Researcher: A methionine on a strand of the target sits amid the heavy-chain loops of this antibody Fv. The target is the energy transducer TonB from Moraxella atlantae, possibly just one domain of it.

Target: MAQNNESIKFGNGDAAWKTKPNLNFSGNLARIIEVQNLSNMKVQLHVNDKGKINSVMITRSSGNAQVDSAVSQRLRSAKLKPFIRNGVAVSGIGNLTIQLH

Starting design: VH: DVQLQESGPSLVKPSQTLSLTCSVTGDSISNFVWSWIRKFPGNRLEYMGYVSHDGFTYYNPSLKSRISITRDTSKNQYYLDLNSVTTEDTATYYCANFLFDYWGQGTLVTVSA VL: DIVLTQSPATLSVTPGNSVSLSCRASQSVDDDLHWYQQKSHESPRLLIKFADERHSGIPSRFSGSGSGTDFTLSINSVETEDFGMYFCQQVDNMPMTFGGGTKLEIK

How do they meet?

Modeller: That residue, target Met57, touches VH Val33, Tyr50, Ser52, His53 and Phe98, while acidic VL residues pair with target Lys42 and Arg60. Numbering is sequential along each chain, following no antibody scheme. All structures and binding effects here are computed, not measured, and may be mistaken.

Researcher: Is binding lost with glutamine in place of VH Tyr58 and glutamate in place of VL Asp31?

Modeller: Yes, predicted binding declines sharply. The tyrosine rests against target Asn5 and Ile93, and the aspartate pairs with target Lys42 and Arg60. The mutant has no reliable pose, so its contacts are unknown; losing the ring or lengthening the acid could be responsible.

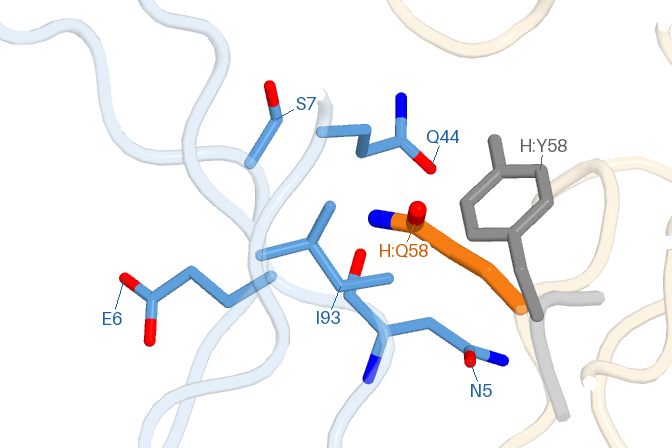
Glutamine in place of VH Tyr58, overlaid on the earlier pose, with the old side chain gray, the new one orange and target residues including Asn5 and Ile93 blue. The close-ups each come from a single predicted structure, whose polar contacts are dashed; the text follows the consensus of the predictions, so the two can differ.

Researcher: Do valine in place of VH Leu99 and leucine in place of VL Asp32 make a stronger or weaker binder?

Modeller: A much weaker one, as modelled. VH Leu99 contacts target Thr59, and VL Asp32 forms a salt bridge with target Lys42. The new arrangement is uncertain, but leucine cannot supply that charge, and valine has less reach.

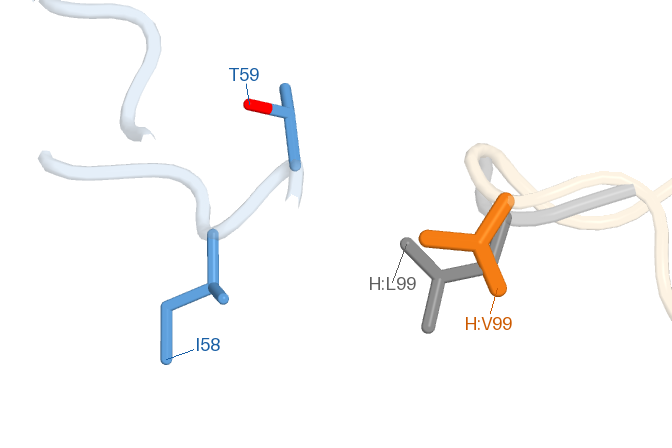
Valine in place of VH Leu99, overlaid on the earlier pose beside target Ile58 and Thr59.

Researcher: With phenylalanine in place of VH Tyr50 and threonine in place of VH Phe56, is binding tighter or looser?

Modeller: Far looser, in the prediction. VH Tyr50 hydrogen-bonds to target Gln44 and His46, while VH Phe56 lies against target His46 and Asn54. The mutant cannot be placed reliably, perhaps because it gives up both a hydroxyl and a broad ring.

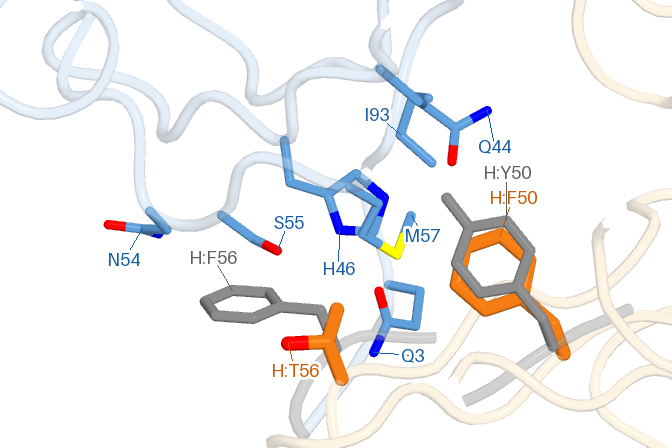
Phenylalanine in place of VH Tyr50 and threonine in place of VH Phe56, near target Gln44, His46 and Asn54.

Researcher: How do valine in place of VH His53 and serine in place of VH Thr57 affect recognition?

Modeller: Predicted recognition suffers badly. The histidine touches target Met57, whereas the threonine only grazes the target. That suggests the branched, nonpolar valine is the costlier edit, though there is no dependable pose to check.

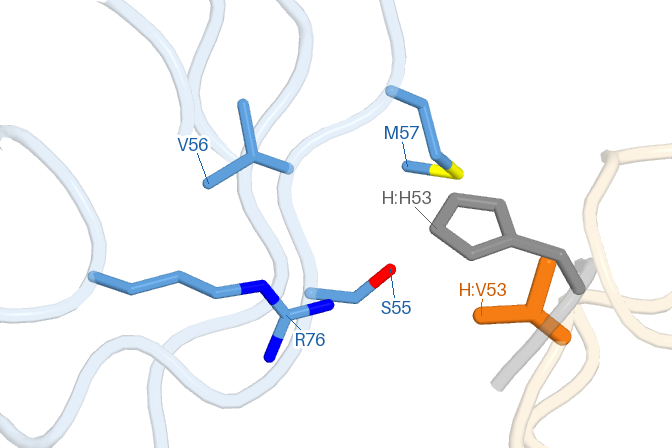
Valine in place of VH His53, overlaid on the earlier pose near target Val56 and Met57.

Researcher: Does the mutant with glutamine in place of VH Asp54 and leucine in place of VL Phe50 bind less or more avidly?

Modeller: Much less avidly, by prediction. The aspartate hydrogen-bonds to target Ser55 and pairs with Arg76 on a target helix; the phenylalanine meets target Lys42 and Arg60. New contacts are unresolved, but the lost charge and flat ring both plausibly suit those basic residues.

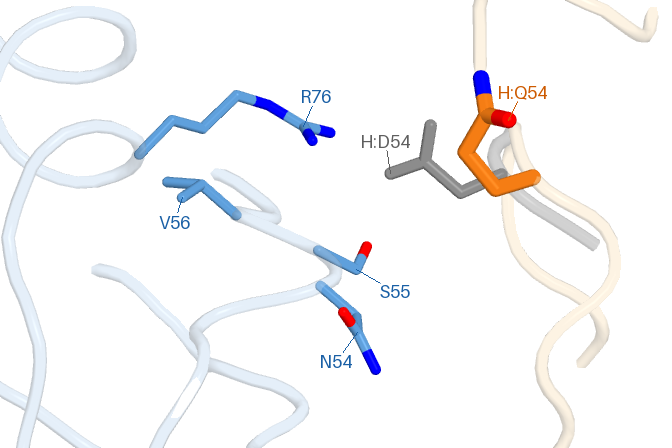
Glutamine in place of VH Asp54, overlaid on the earlier pose near target Ser55 and Arg76.

Researcher: Is binding lost with isoleucine in place of VH Phe98 and threonine in place of VL Asp31?

Modeller: Yes, computed binding falls steeply, and no trustworthy pose emerges. Isoleucine may not cover target Gln44, Met57 and Thr59 as the ring does, and threonine cannot keep the aspartate's salt bridges.

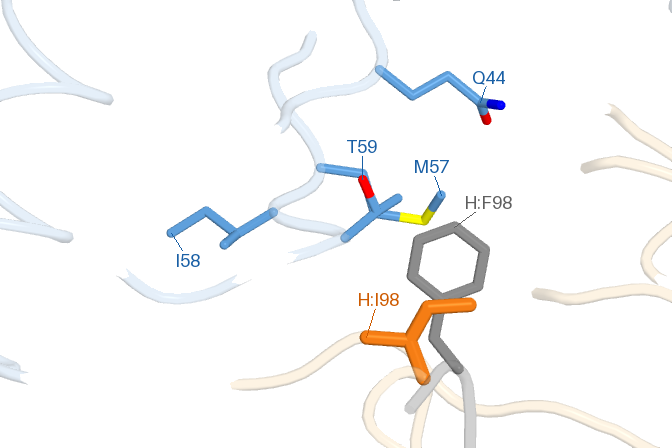
Isoleucine in place of VH Phe98, near target Gln44, Met57 and Thr59.

Researcher: Which describes the mutant with asparagine in place of VH Ser52 and glutamine in place of VH His53: stronger or weaker?

Modeller: A stronger predicted binder, and it replaces the starting design as the running best. Both old CDR-H2 residues lean on target Met57. The asparagine keeps that contact and adds a hydrogen bond to target Ser55, while the glutamine trades it for one to the backbone of target Val56. Amides seem to suit this strand's polar groups, though neither edit can be credited alone.

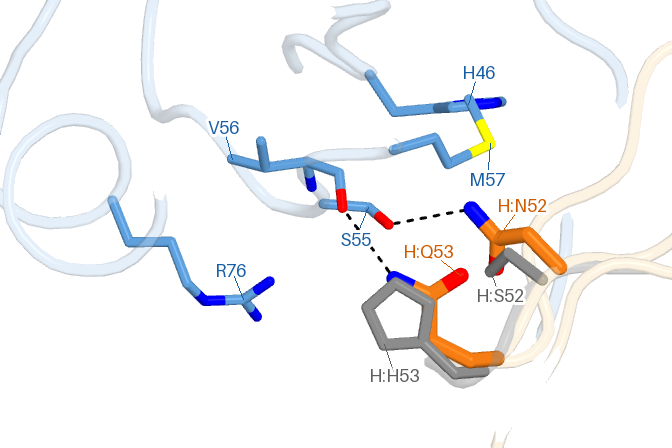
Asparagine in place of VH Ser52 and glutamine in place of VH His53, beside target Ser55, Val56 and Met57.

Researcher: With glutamate in place of VH Phe56 and phenylalanine in place of VH Tyr58, is binding tighter or looser than in the running best?

Modeller: Looser, as modelled. The glutamate still touches target His46 and hydrogen-bonds to Asn54, but loses the ring's packing against target Asn54 and Ser55. VH Phe58 keeps target Ile93 and adds Asn5. Elsewhere, VL Asn93 gains a hydrogen bond to target Ser7, and VH Tyr50 loses packing against target Gln44. The added bonds apparently don't repay the lost packing.

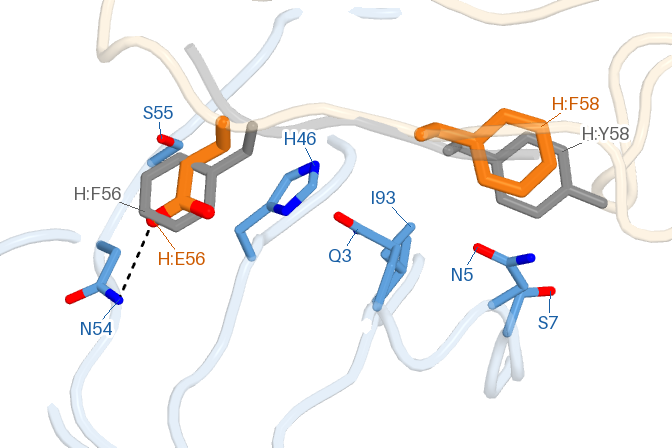
Glutamate in place of VH Phe56 and phenylalanine in place of VH Tyr58, near target His46, Asn54 and Ile93.

Researcher: What happens to recognition with histidine in place of VH Gln53 and tyrosine in place of VH Phe98?

Modeller: It is predicted to suffer. The histidine keeps the backbone bond to target Val56 and regains Met57; the tyrosine keeps target Thr59 and adds a hydrogen bond to Gln44. These contacts don't explain the decline.

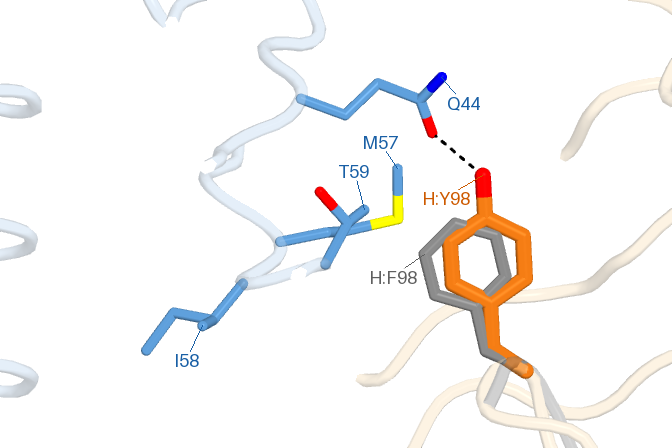
Tyrosine in place of VH Phe98, near target Gln44 and Thr59.

Researcher: Is binding less or more avid with glutamate in place of VH Asp54 and lysine in place of VH Tyr58?

Modeller: Far less avid, by prediction, with no settled pose. Glutamate keeps the charge but may be too long for the aspartate's spot by target Ser55 and Arg76. Lysine may also be a poor substitute for a ring against target Ile93.

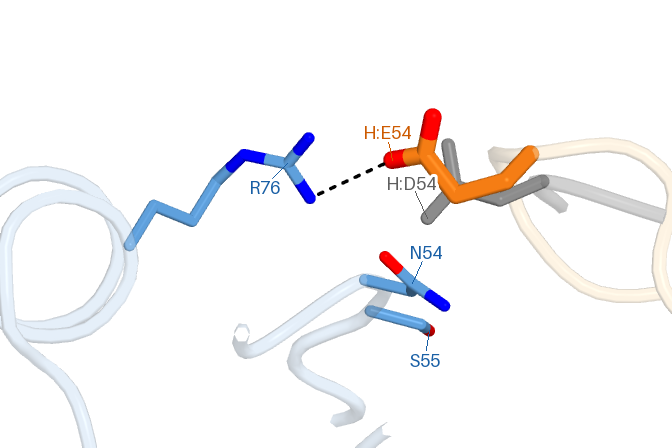
Glutamate in place of VH Asp54, near target Ser55 and Arg76.

Researcher: Is binding lost with isoleucine in place of VH Gly55 and methionine in place of VH Phe98?

Modeller: Yes, modelled binding drops greatly. Neither residue at VH 55 makes steady target contact. The methionine loses the ring's contact with target Thr59 and only brushes Ile58. The pose shifts, and VH Tyr50 loses packing against target Gln44. The ring may matter, or glycine may allow a loop shape that isoleucine resists.

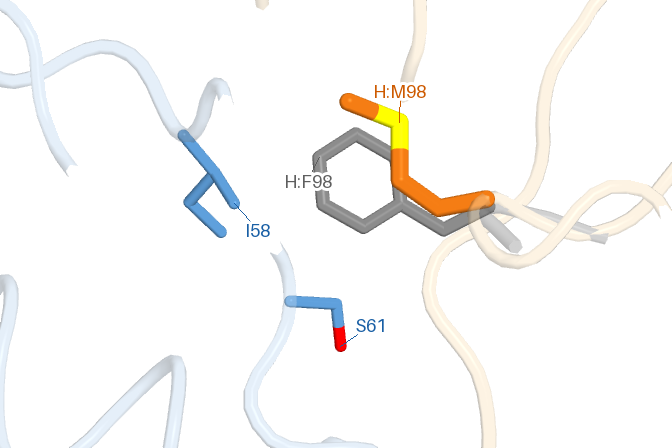
Methionine in place of VH Phe98 near target Ile58 and Ser61, with the old binder overlaid on the new pose.

Researcher: Do asparagine in place of VL Asp31 and isoleucine in place of VL Phe50 give a stronger or weaker binder?

Modeller: A far weaker one is predicted. The aspartate's salt bridges to target Lys42 and Arg60 give way to a hydrogen bond to Arg60, which isoleucine scarcely reaches, unlike the ring. That arginine also switches partners from VL Glu53 to VL Asp32. This basic patch probably misses the charge, the ring or both.

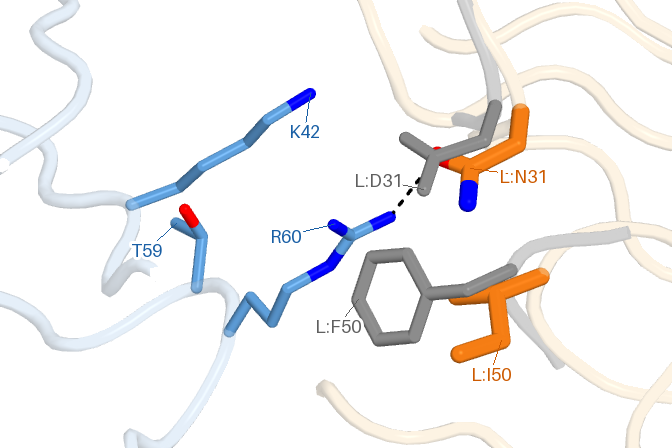
Asparagine in place of VL Asp31 and isoleucine in place of VL Phe50, near target Lys42 and Arg60.

Researcher: Is binding tighter or looser with phenylalanine in place of VH Tyr58 and asparagine in place of VL Asp92?

Modeller: Neither; it is expected to bind about as well, so the running best stays. The ring keeps target Ile93 and adds Asn5, suggesting the hydroxyl is dispensable. Where the aspartate has no steady contact, asparagine hydrogen-bonds to target Lys9 and, through its backbone, Asn95. VL Asn93 also bonds to target Ser7, but lost packing between VH Tyr50 and target Gln44 may offset these gains.

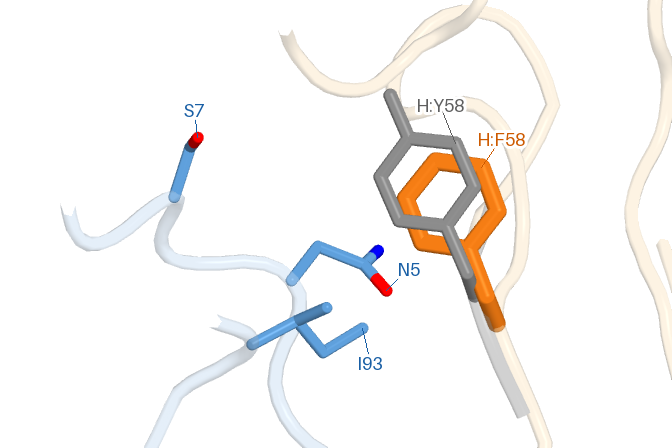
Phenylalanine in place of VH Tyr58, near target Asn5, Ser7 and Ile93.

Researcher: How does recognition respond to leucine in place of VH Phe56 and serine in place of VL Asp92?

Modeller: Predicted recognition looks essentially the same, and neither edit is kept. Leucine preserves packing against target His46 and Asn54, though not Ser55, so a sizeable hydrophobic group may suffice. The serine bonds to target Lys9 and Asn95, and the VL Met94 backbone to target Ser7, while VH Tyr50, VH Asp54 and VL Asp32 lose some packing.

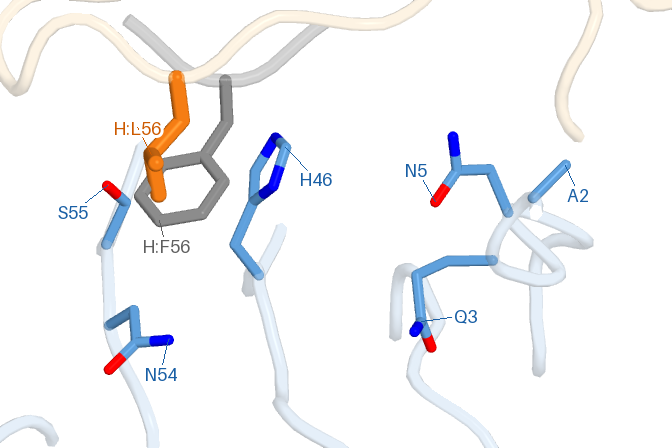
Leucine in place of VH Phe56, near target His46, Asn54 and Ser55.

Researcher: With asparagine in place of VH Phe56 and serine in place of VL Val91, does the mutant bind less or more avidly?

Modeller: Less avidly, as computed. Asparagine keeps target His46 and hydrogen-bonds to Ser55, but gives up target Asn54. VL 91 has no steady target contact before or after. A polar group again seems a poor trade at VH 56, although the serine could act indirectly.

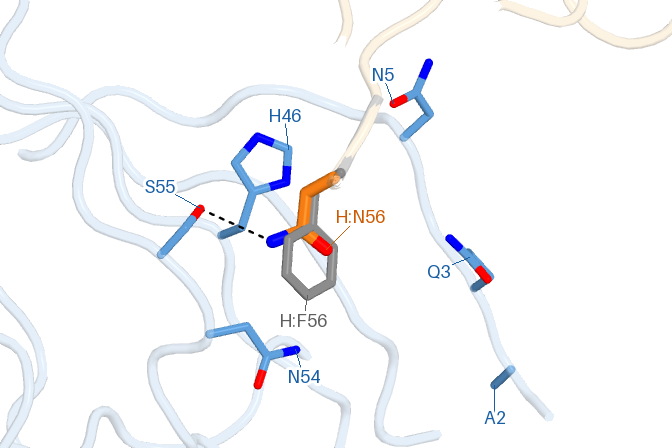
Asparagine in place of VH Phe56, near target His46, Asn54 and Ser55.

Researcher: Is binding lost with proline in place of VH Val33 and histidine in place of VH Leu99?

Modeller: No, predicted binding is gained, and both edits join the running best. Proline touches target Met57 as valine does. The leucine by now only skims target Ile58 and Thr59, whereas histidine hydrogen-bonds to the Ile58 backbone and rests against Thr59. That closer CDR-H3 fit may explain the gain, though proline might also help by stiffening CDR-H1.

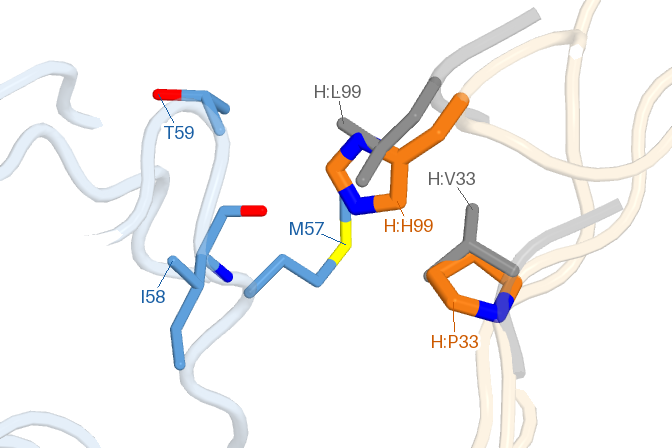
Proline in place of VH Val33 and histidine in place of VH Leu99, beside target Met57, Ile58 and Thr59.

Researcher: Do asparagine in place of VH Asp54 and serine in place of VH Phe56 make a stronger or weaker binder?

Modeller: A much weaker one in the prediction, with no reliable placement. Asparagine cannot keep the salt bridge to target Arg76, and serine is probably too small to replace the ring against target Met1, His46, Asn54 and Ser55.

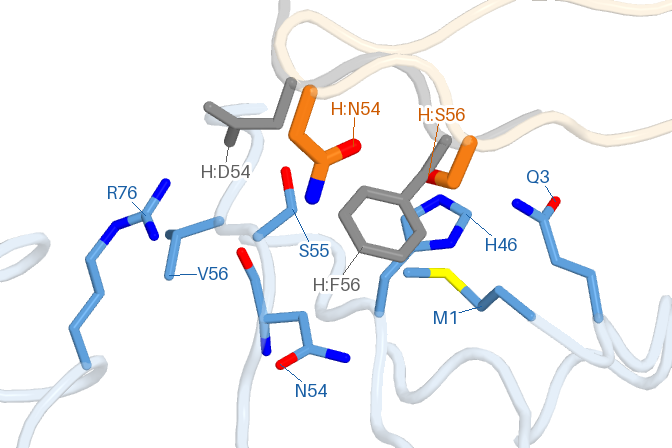
Asparagine in place of VH Asp54 and serine in place of VH Phe56, overlaid on the earlier pose near target His46, Ser55 and Arg76.

Researcher: Which design is best overall?

Modeller: The one carrying VH Pro33, Asn52, Gln53 and His99. It is predicted to bind far better than the start, with a confidently modelled interface.

Final design: VH: DVQLQESGPSLVKPSQTLSLTCSVTGDSISNFPWSWIRKFPGNRLEYMGYVNQDGFTYYNPSLKSRISITRDTSKNQYYLDLNSVTTEDTATYYCANFHFDYWGQGTLVTVSA VL: DIVLTQSPATLSVTPGNSVSLSCRASQSVDDDLHWYQQKSHESPRLLIKFADERHSGIPSRFSGSGSGTDFTLSINSVETEDFGMYFCQQVDNMPMTFGGGTKLEIK

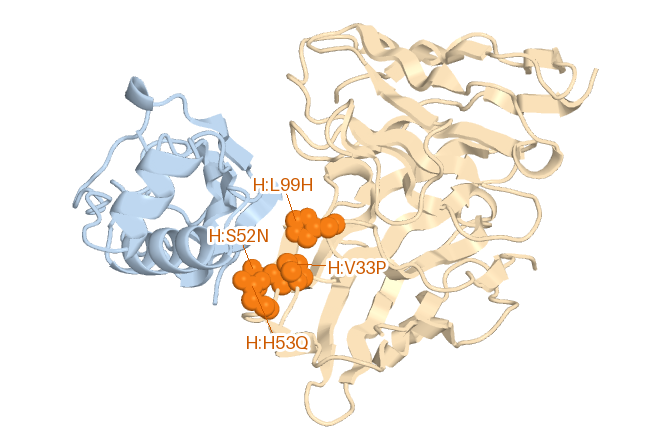
The whole final complex, with the target pale blue, the binder pale orange and side chains that differ from the start as orange spheres.

Researcher: What does this target want from a binder?

Modeller: The predictions favor hydrogen bonds along the target strand from Ser55 to Ile58, backbone included, supplied by VH Asn52, Gln53 and His99. They also favor packing around target Met57 from VH Pro33 and Tyr50, with the tyrosine bonding to target Gln44 and His46. Nearby, they prefer a sizeable hydrophobic side chain at VH 56, an aromatic ring at VH 58 and phenylalanine at VH 98.

For the basic target residues, they favor short acids: VH Asp54 at Arg76, VL Asp32 at Lys42 and VL Asp31 at Arg60, with the VL Phe50 ring alongside. VL 92 appears more tolerant.

Because the edits come in pairs, these preferences are inferences. On that footing, the predictions argue against neutralizing those acids, lengthening VH Asp54 or VL Asp31, or trading the contact rings for polar side chains, even when the trade adds a hydrogen bond.